Biochemist: The target is the ribosome-associated translation inhibitor RaiA from the Parcubacteria group: MRLGNIKATNIELTPAIREYVEEKLAYLDELLPSDPSIMADVEVGKTTHHHQKGDVMRCEVNLQVPGALLRVEKTEKDLYKAIDKVKDHLARQIKDWRGRQIGKHRGPRPGKE

The starting binder is: KPKKEYLVRIARRFDDEDDDENDKVYIDYTFTVDGDDDDEDDLIDLINDYKQDPDYDYYVYELQ

Backbone model:
């Protein structure tokens, strides 16, 4: 997979944050097929909504794969936790997407009819 | 033969992994259907797979 960009909004994009994001993307890349069109875009930061008290840390990843866009957005009190949860959800979505590649397999065999 | 494009958004419902109702977990599939046979079958198969899955909602949008 290609890393498009890591954006930070309302926070400083420290080397520690960058490395952590890259580590999680590397984990996801192991689940993906070898396809040069696969690209991930990442946004991390604080939300601008503080009216409910306290900062809310946000991570969003948009993972473009053949035929689909996998999008996960998580909000947590801790940015690293948000990144972890995004990675976990994306890993599940990648498995769902791969298991449903219709060109290779025509969905589940009918036990339902 | 006119081409139609569809976006099918598969939205994961809240699960046990500490999900918040404001979180977003989507898979957006894009289909191009030109009135030929198998393209519509692929779209319908996707919807039927997710329609039966209690963990997901689906939404279908026709693009112009």
């Amino acid at each position: 997979m290609r890393l498009g960009n890591i954006k930070a909004t309302n926070i400083e994009l420290t080397p520690a944050i960058r490395e952590y994001v890259e580590e999680k993307l590397a984990y996801l890349d192991e689940l993906l097929p070898s396809d040069p069109s696969i690209m991930a875009d990442v946004e991390v930061g604080k939300t601008t909504h503080h009216h409910q008290k306290g900062d809310v840390m946000r991570c969003e990843v948009n993972l473009q794969v053949p035929g689909a866009l996998l999008r996960v957005e998580k909000t947590e009190k801790d940015l690293y936790k948000a990144i972890d949860k995004v990675k976990d959800h994306l890993a599940r979505q990648i498995k769902d997407w791969r298991g449903r590649q219709i060109g290779k397999h025509r969905g589940p065999r009918p036990g339902k009819e | 033969k006119p081409k139609k494009e569809y976006l099918v958004r598969i939205a994961r419902r809240f699960d046990d992994e500490d999900d918040d109702e404001n979180d977003k977990v989507y898979i957006d599939y894009t289909f191009t259907v030109d009135g030929d046979d198998d393209d519509e079958d692929d779209l319908i198969d996707l919807i039927n797979d997710y329609k039966q899955d209690p963990d997901y909602d689906y939404y279908v949008y026709e693009l112009q």

All structures and binding outcomes here are computed rather than measured.

Does V25H/D28M increase binding, decrease it or leave it unchanged?

Structural biologist: The prediction is a decrease. Both positions lie in the binder's second strand, which pairs with a target strand. V25 packs against the target's V72, H89 and Q93, whereas histidine keeps only V72. M28 preserves the backbone hydrogen bond to target L69. A larger, polar ring may fit poorly at 25, though either replacement could be responsible.

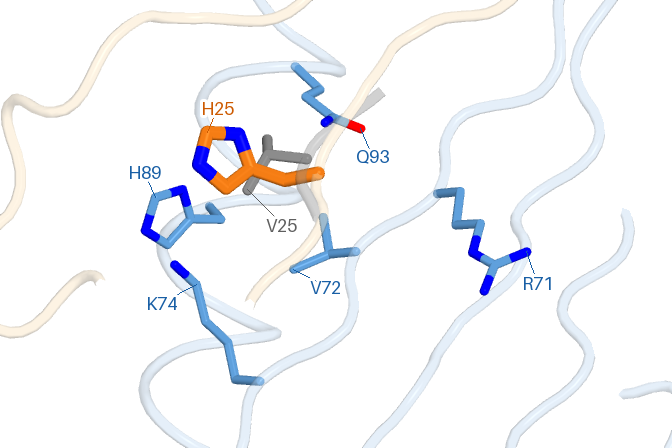
V25H beside target R71, V72, K74, H89 and Q93, with the old side chain gray, the new one orange and target residues blue. In every panel, a dashed line is a polar contact in that particular model; only those that persist from model to model count as bonds in the text.

Biochemist: Is binding impaired by L43M?

Structural biologist: No, it's predicted to be preserved. Neither side chain makes steady target contact from this spot in the binder's helix, and both are hydrophobic. Binder D53 loses its salt bridge to target R100 at no evident cost.

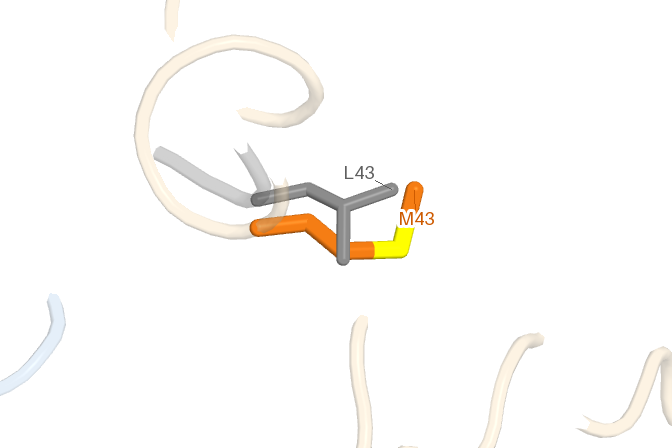
L43M, with no target residue close enough to draw.

Biochemist: How would you describe the impact of L46Y?

Structural biologist: Negative, most likely. From the binder's helix, leucine only grazes target I102, while tyrosine packs against both I102 and R100. The added contact doesn't explain the decline, although the ring may be too bulky here.

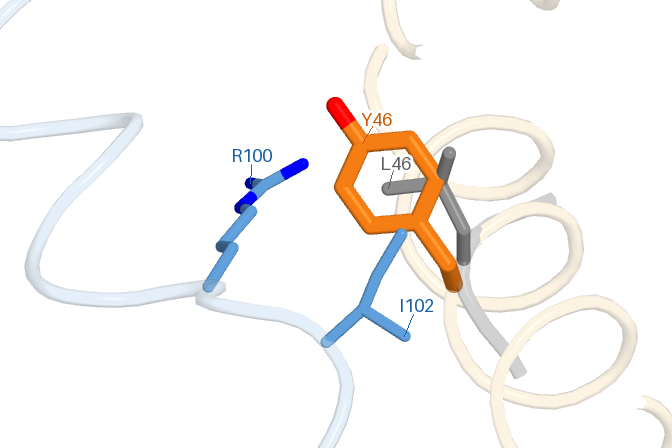
L46Y with target R100 and I102.

Biochemist: Would D49Q/Q52W be a stronger or a weaker candidate?

Structural biologist: Neither; it's modelled as equivalent. D49, in the binder's helix, hardly reaches target R100. Glutamine packs against that arginine and makes backbone-mediated hydrogen bonds with it and target Q101. Loop position 52 has no steady contact either way. The pose shifts, and the starting design remains the parent sequence.

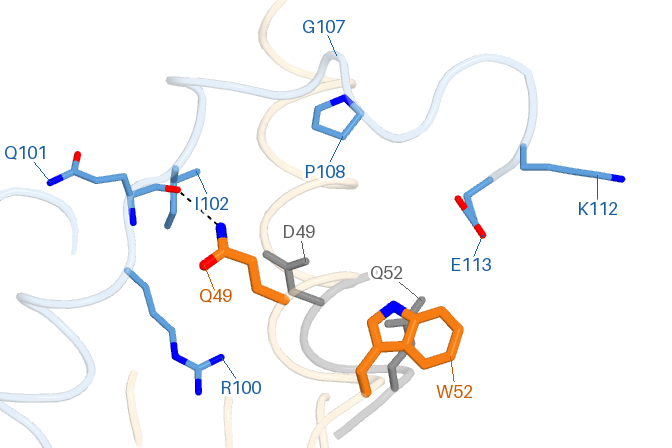
D49Q/Q52W with target R100, Q101, I102, G107, P108, K112 and E113.

Biochemist: What does K1G/E5K do to complex formation?

Structural biologist: Complex formation is predicted to be favoured, so this mutant becomes the parent sequence. Neither the binder's N-terminal residue nor position 5 in its first strand steadily contacts the target, before or after. The pose shifts, however. In a binder loop, D20 now packs against and hydrogen-bonds to target H51, and E17 gains a backbone hydrogen bond with target K53. Binder D53 and Y56 let go of target R100 and D96, respectively. The benefit looks indirect, and I can't assign it to either replacement.

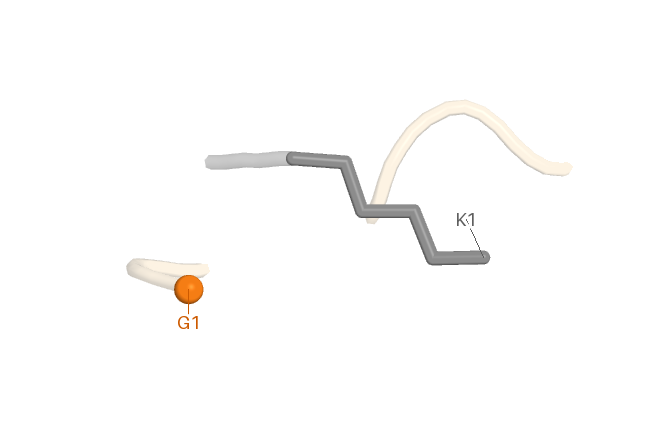
K1G, with the old binder laid onto the new pose and no target residue close enough to draw.

Biochemist: With D20G/D49S, does the binder become less sticky toward the target?

Structural biologist: Yes, less sticky in the prediction. Glycine gives up D20's hydrogen bond to target H51 and its packing on H51 and T75. In this parent sequence, D49 forms a salt bridge with target R100, and uncharged serine merely packs there. Either loss could matter.

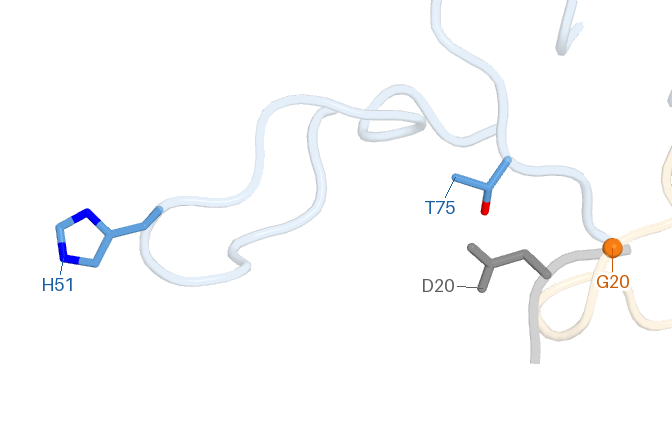
D20G with target H51 and T75.

Biochemist: How would you classify the effect of R12Y/T30P?

Structural biologist: Predicted binding is about unchanged. R12, in the binder's first strand, sits near the target's likewise positive R92; tyrosine removes that pairing and packs on target H89. In the second strand, proline, which lacks an amide hydrogen, loses T30's backbone hydrogen bond to target G67. A gain and a loss may be cancelling.

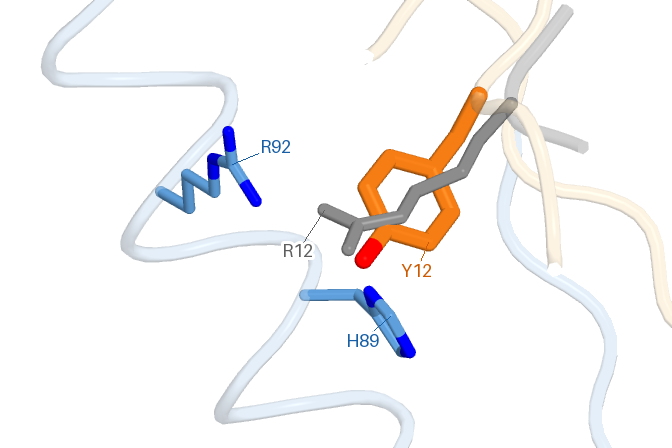
R12Y with target H89 and R92.

Biochemist: Does D49S alone impair binding?

Structural biologist: Yes, it's predicted to. The salt bridge to target R100 becomes a hydrogen bond. Binder L46 also stops packing on R100, and binder T30 loses its bond to target G67. Short, neutral serine seems a poor substitute for a carboxylate beside this arginine.

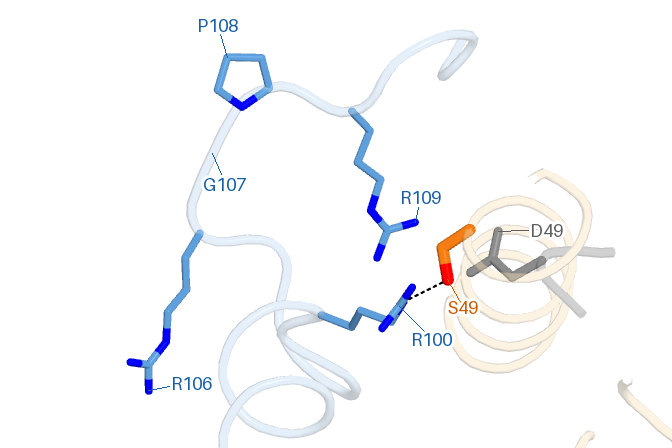
D49S with target R100, R106, G107, P108 and R109.

Biochemist: What impact does K4R have?

Structural biologist: Most likely a negative one. This position in the binder's first strand stays positive and without steady target contact. Elsewhere, the backbone bond between binder T30 and target G67 disappears while other contacts form, so there's no direct explanation.

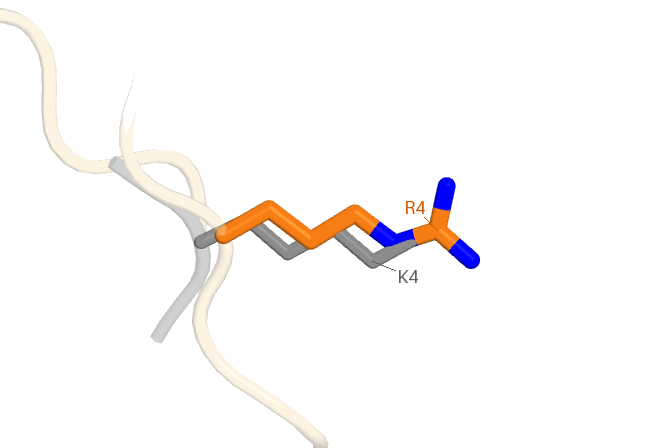
K4R, with no target residue near enough to show.

Biochemist: Is D53G a stronger or a weaker candidate?

Structural biologist: Far weaker, according to the prediction, even though this binder loop residue has no steady target contact in the parent sequence or the mutant. Binder D20 loses its hold on target H51, and binder E17 its bond to target K53. Glycine's flexibility might unsettle the fold, but that is conjecture.

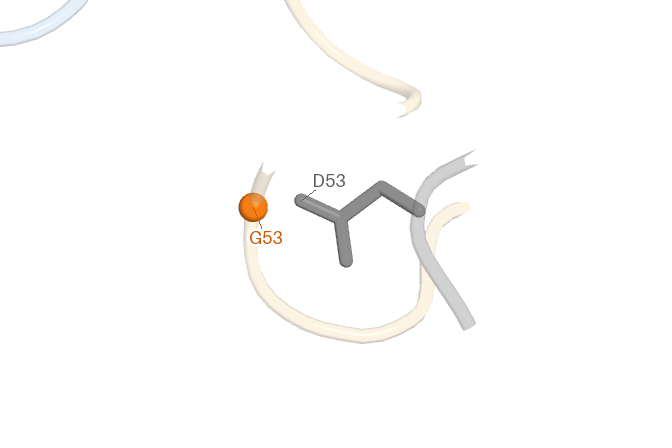
D53G, with the old binder laid onto the new pose and no target residue in range.

Biochemist: What do you predict for complex formation with D28E?

Structural biologist: It's predicted to be disfavoured. Glutamate keeps the strand's backbone bond to target L69, and its longer side chain adds a salt bridge with target R71. But the pose shifts, and the binder's loop loses its contacts with target H51 and K53. The new ion pair may not repay that disruption.

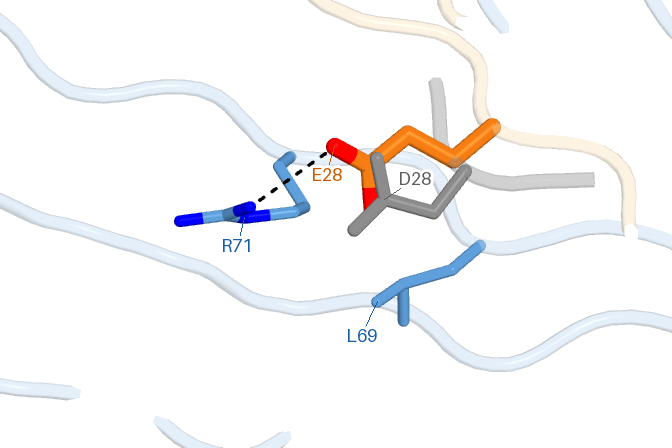
D28E with target L69 and R71.

Biochemist: Does D20S/D28P make the binder less sticky?

Structural biologist: Yes, far less in the model, which can't place this mutant on the target with any confidence. In the parent sequence, D20 engages target H51 and T75, and D28 pairs with the backbone of target L69. I suspect proline disrupts the strand pairing, but serine could contribute too.

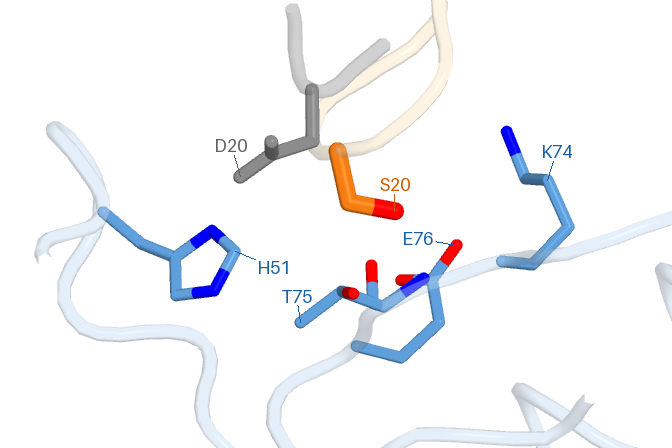
D20S, with the mutant laid onto the earlier pose beside target H51, K74, T75 and E76.

Biochemist: Does binding rise, fall or stay level with V25L?

Structural biologist: It's expected to fall. Leucine still packs on target V72 and H89 but loses Q93, as histidine did, and the binder's loop releases target H51 and K53. Compact, beta-branched valine suits a strand and seems to fit better between the target's sheet and helix.

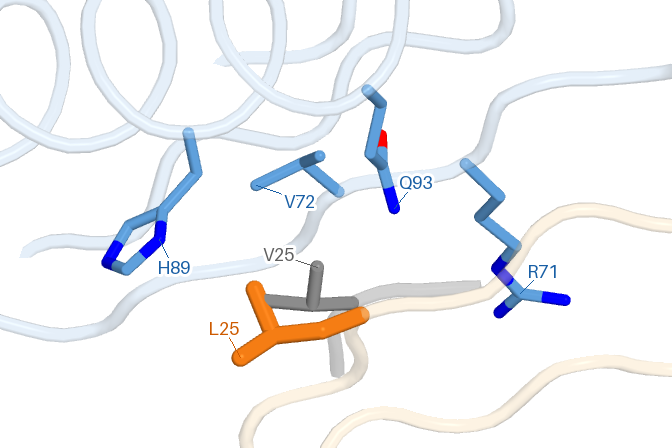
V25L with target R71, V72, H89 and Q93.

Biochemist: Is binding impaired by K24R/D53E?

Structural biologist: Yes, impaired in the prediction. In the binder's second strand, arginine keeps K24's backbone bond to target E73 but loses the salt bridge to it. Position 53 still has no steady contact, and binder D20 and N22 come off target H51. Both replacements conserve charge, so side-chain shape probably matters at one site or both.

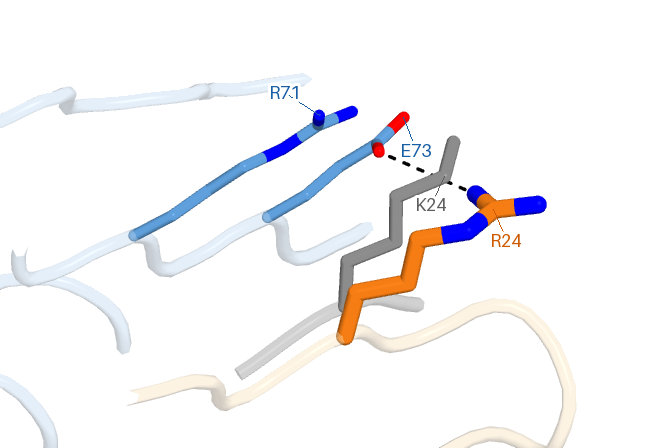
K24R with target R71 and E73.

Biochemist: How would you describe the impact of L7I?

Structural biologist: Positive, most likely, and it joins K1G/E5K in the parent sequence. Neither residue steadily contacts the target from the binder's first strand, but binder Y26 gains a hydrogen bond to target R71. Isoleucine favours strands and may steady the binder's sheet, which would be an indirect benefit.

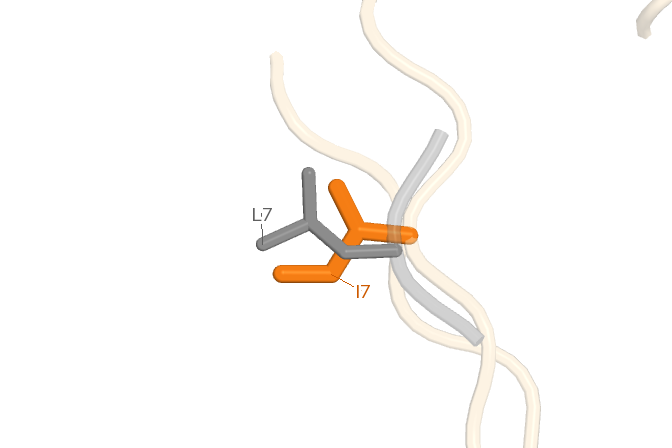
L7I, with no target residue close enough to draw.

Biochemist: Would F14G/E40L make a stronger or a weaker candidate?

Structural biologist: Neither; the predictions are about equal. These binder positions, in a loop and the helix respectively, lack steady target contact before and after. The loop trades contacts: binder D15 engages target K74 and H89, while binder D19 loses its salt bridge to K74 and D20 its hydrogen bond to target H51. Those changes may balance.

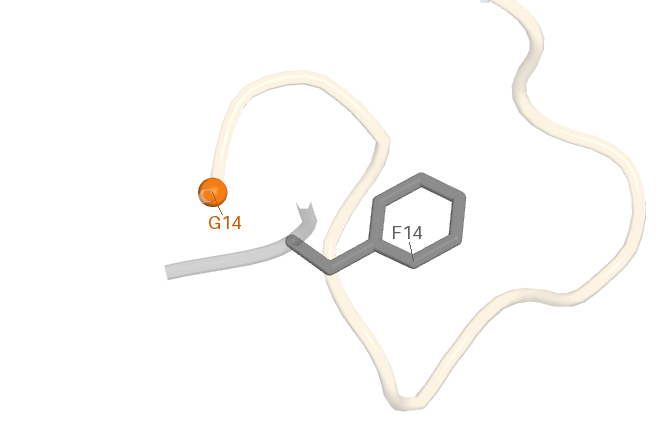
F14G, with no target residue in range.

Biochemist: How does T30P alone affect complex formation?

Structural biologist: The model disfavours it. Proline again loses the backbone bond to target G67 and only brushes G67 and A68, probably fraying the end of the paired strand. That fits the idea that R12Y compensated earlier, although the parent sequence differed then.

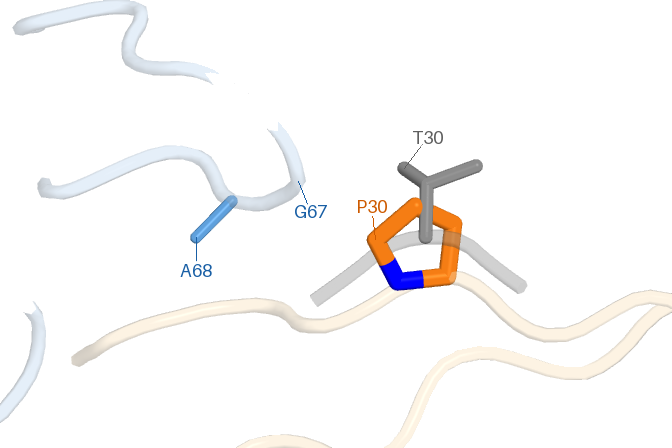
T30P with target G67 and A68.

Biochemist: With T30P/E40L, does the binder become less sticky?

Structural biologist: Yes, it's computed to be less sticky. The same bond to target G67 goes, and binder Y29 stops packing on target R100. L40 makes no steady target contact, and the pair falls short as proline alone does.

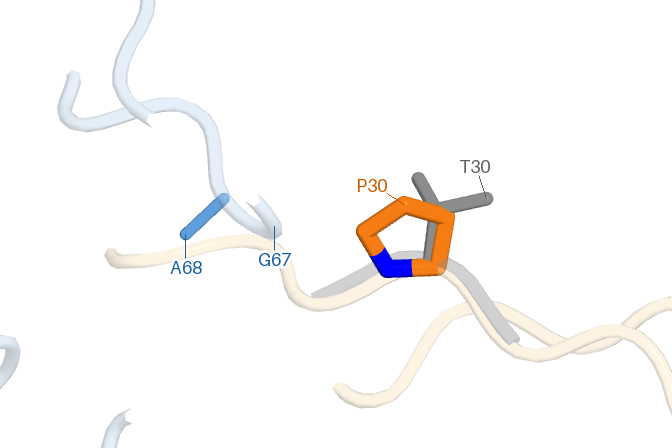
T30P in the double mutant, with target G67 and A68.

Biochemist: How would you classify the effect of F31Y/D49S?

Structural biologist: Predicted binding is decreased. In the binder's second strand, F31 has no steady contact, and tyrosine only skims target R100. Serine at 49 gives up the salt bridge and scarcely reaches that arginine. This matches the other D49S mutants, though tyrosine's own effect is unresolved.

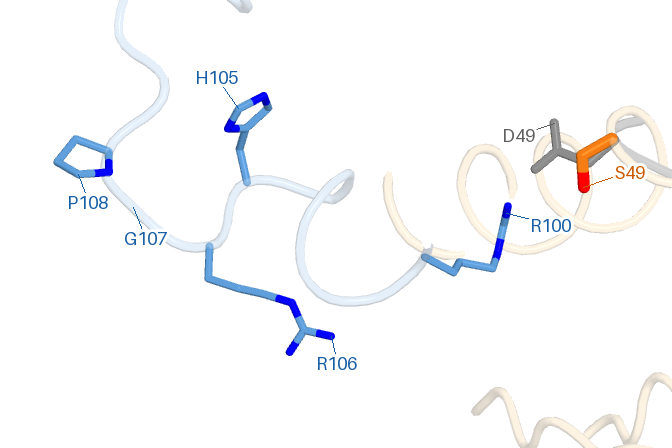
D49S with target R100, H105, R106, G107 and P108.

Biochemist: Which design comes out best overall?

Structural biologist: K1G/E5K/L7I, which is predicted to bind far better than the starting design, with a confidently modelled interface, although none of its replacements steadily contacts the target. Its sequence is: GPKKKYIVRIARRFDDEDDDENDKVYIDYTFTVDGDDDDEDDLIDLINDYKQDPDYDYYVYELQ

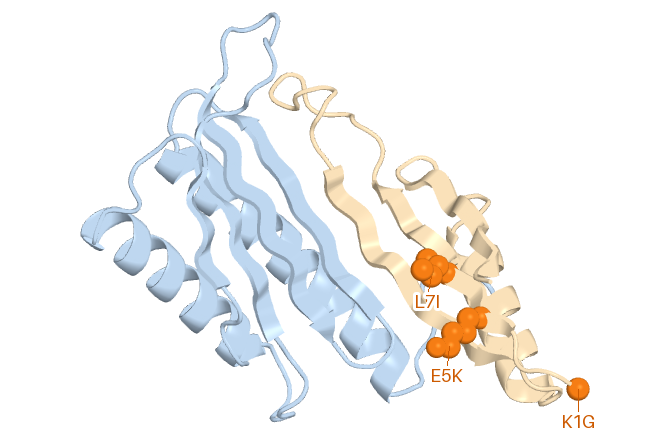
The final complex, with the target pale blue, the binder pale orange and the side chains that differ from the start as orange spheres.

Biochemist: What does this target want from a binder?

Structural biologist: The predictions favour a strand that pairs along the target's exposed sheet edge, with binder K24, Y26, D28 and T30 bonding to the backbones of target E73, R71, L69 and G67. On that strand they favour lysine at 24 for the salt bridge to E73, and compact valine at 25 against V72 and H89. Tyrosine at 26 lies against R71, isoleucine at 27 against L70 and Q93, and tyrosine at 29 against A68 and R100.

Acidic residues flank the strand. Binder D19 and D23 pair with target K74, and D20 engages target H51. From the binder's helix, L46 packs on target R100 and D49 offers it a carboxylate. Binder D53, which pairs with target R109 in the final model, is best kept as aspartate. Away from the interface, the predictions favour G1 and K5 together, lysine at 4 and isoleucine at 7.

They argue against proline in the pairing strand, larger residues at 25, tyrosine at 46, serine at 49 and glycine at 53. An added contact, such as glutamate's salt bridge at 28, is no guarantee of better predicted binding, so each replacement has to be judged across the whole interface.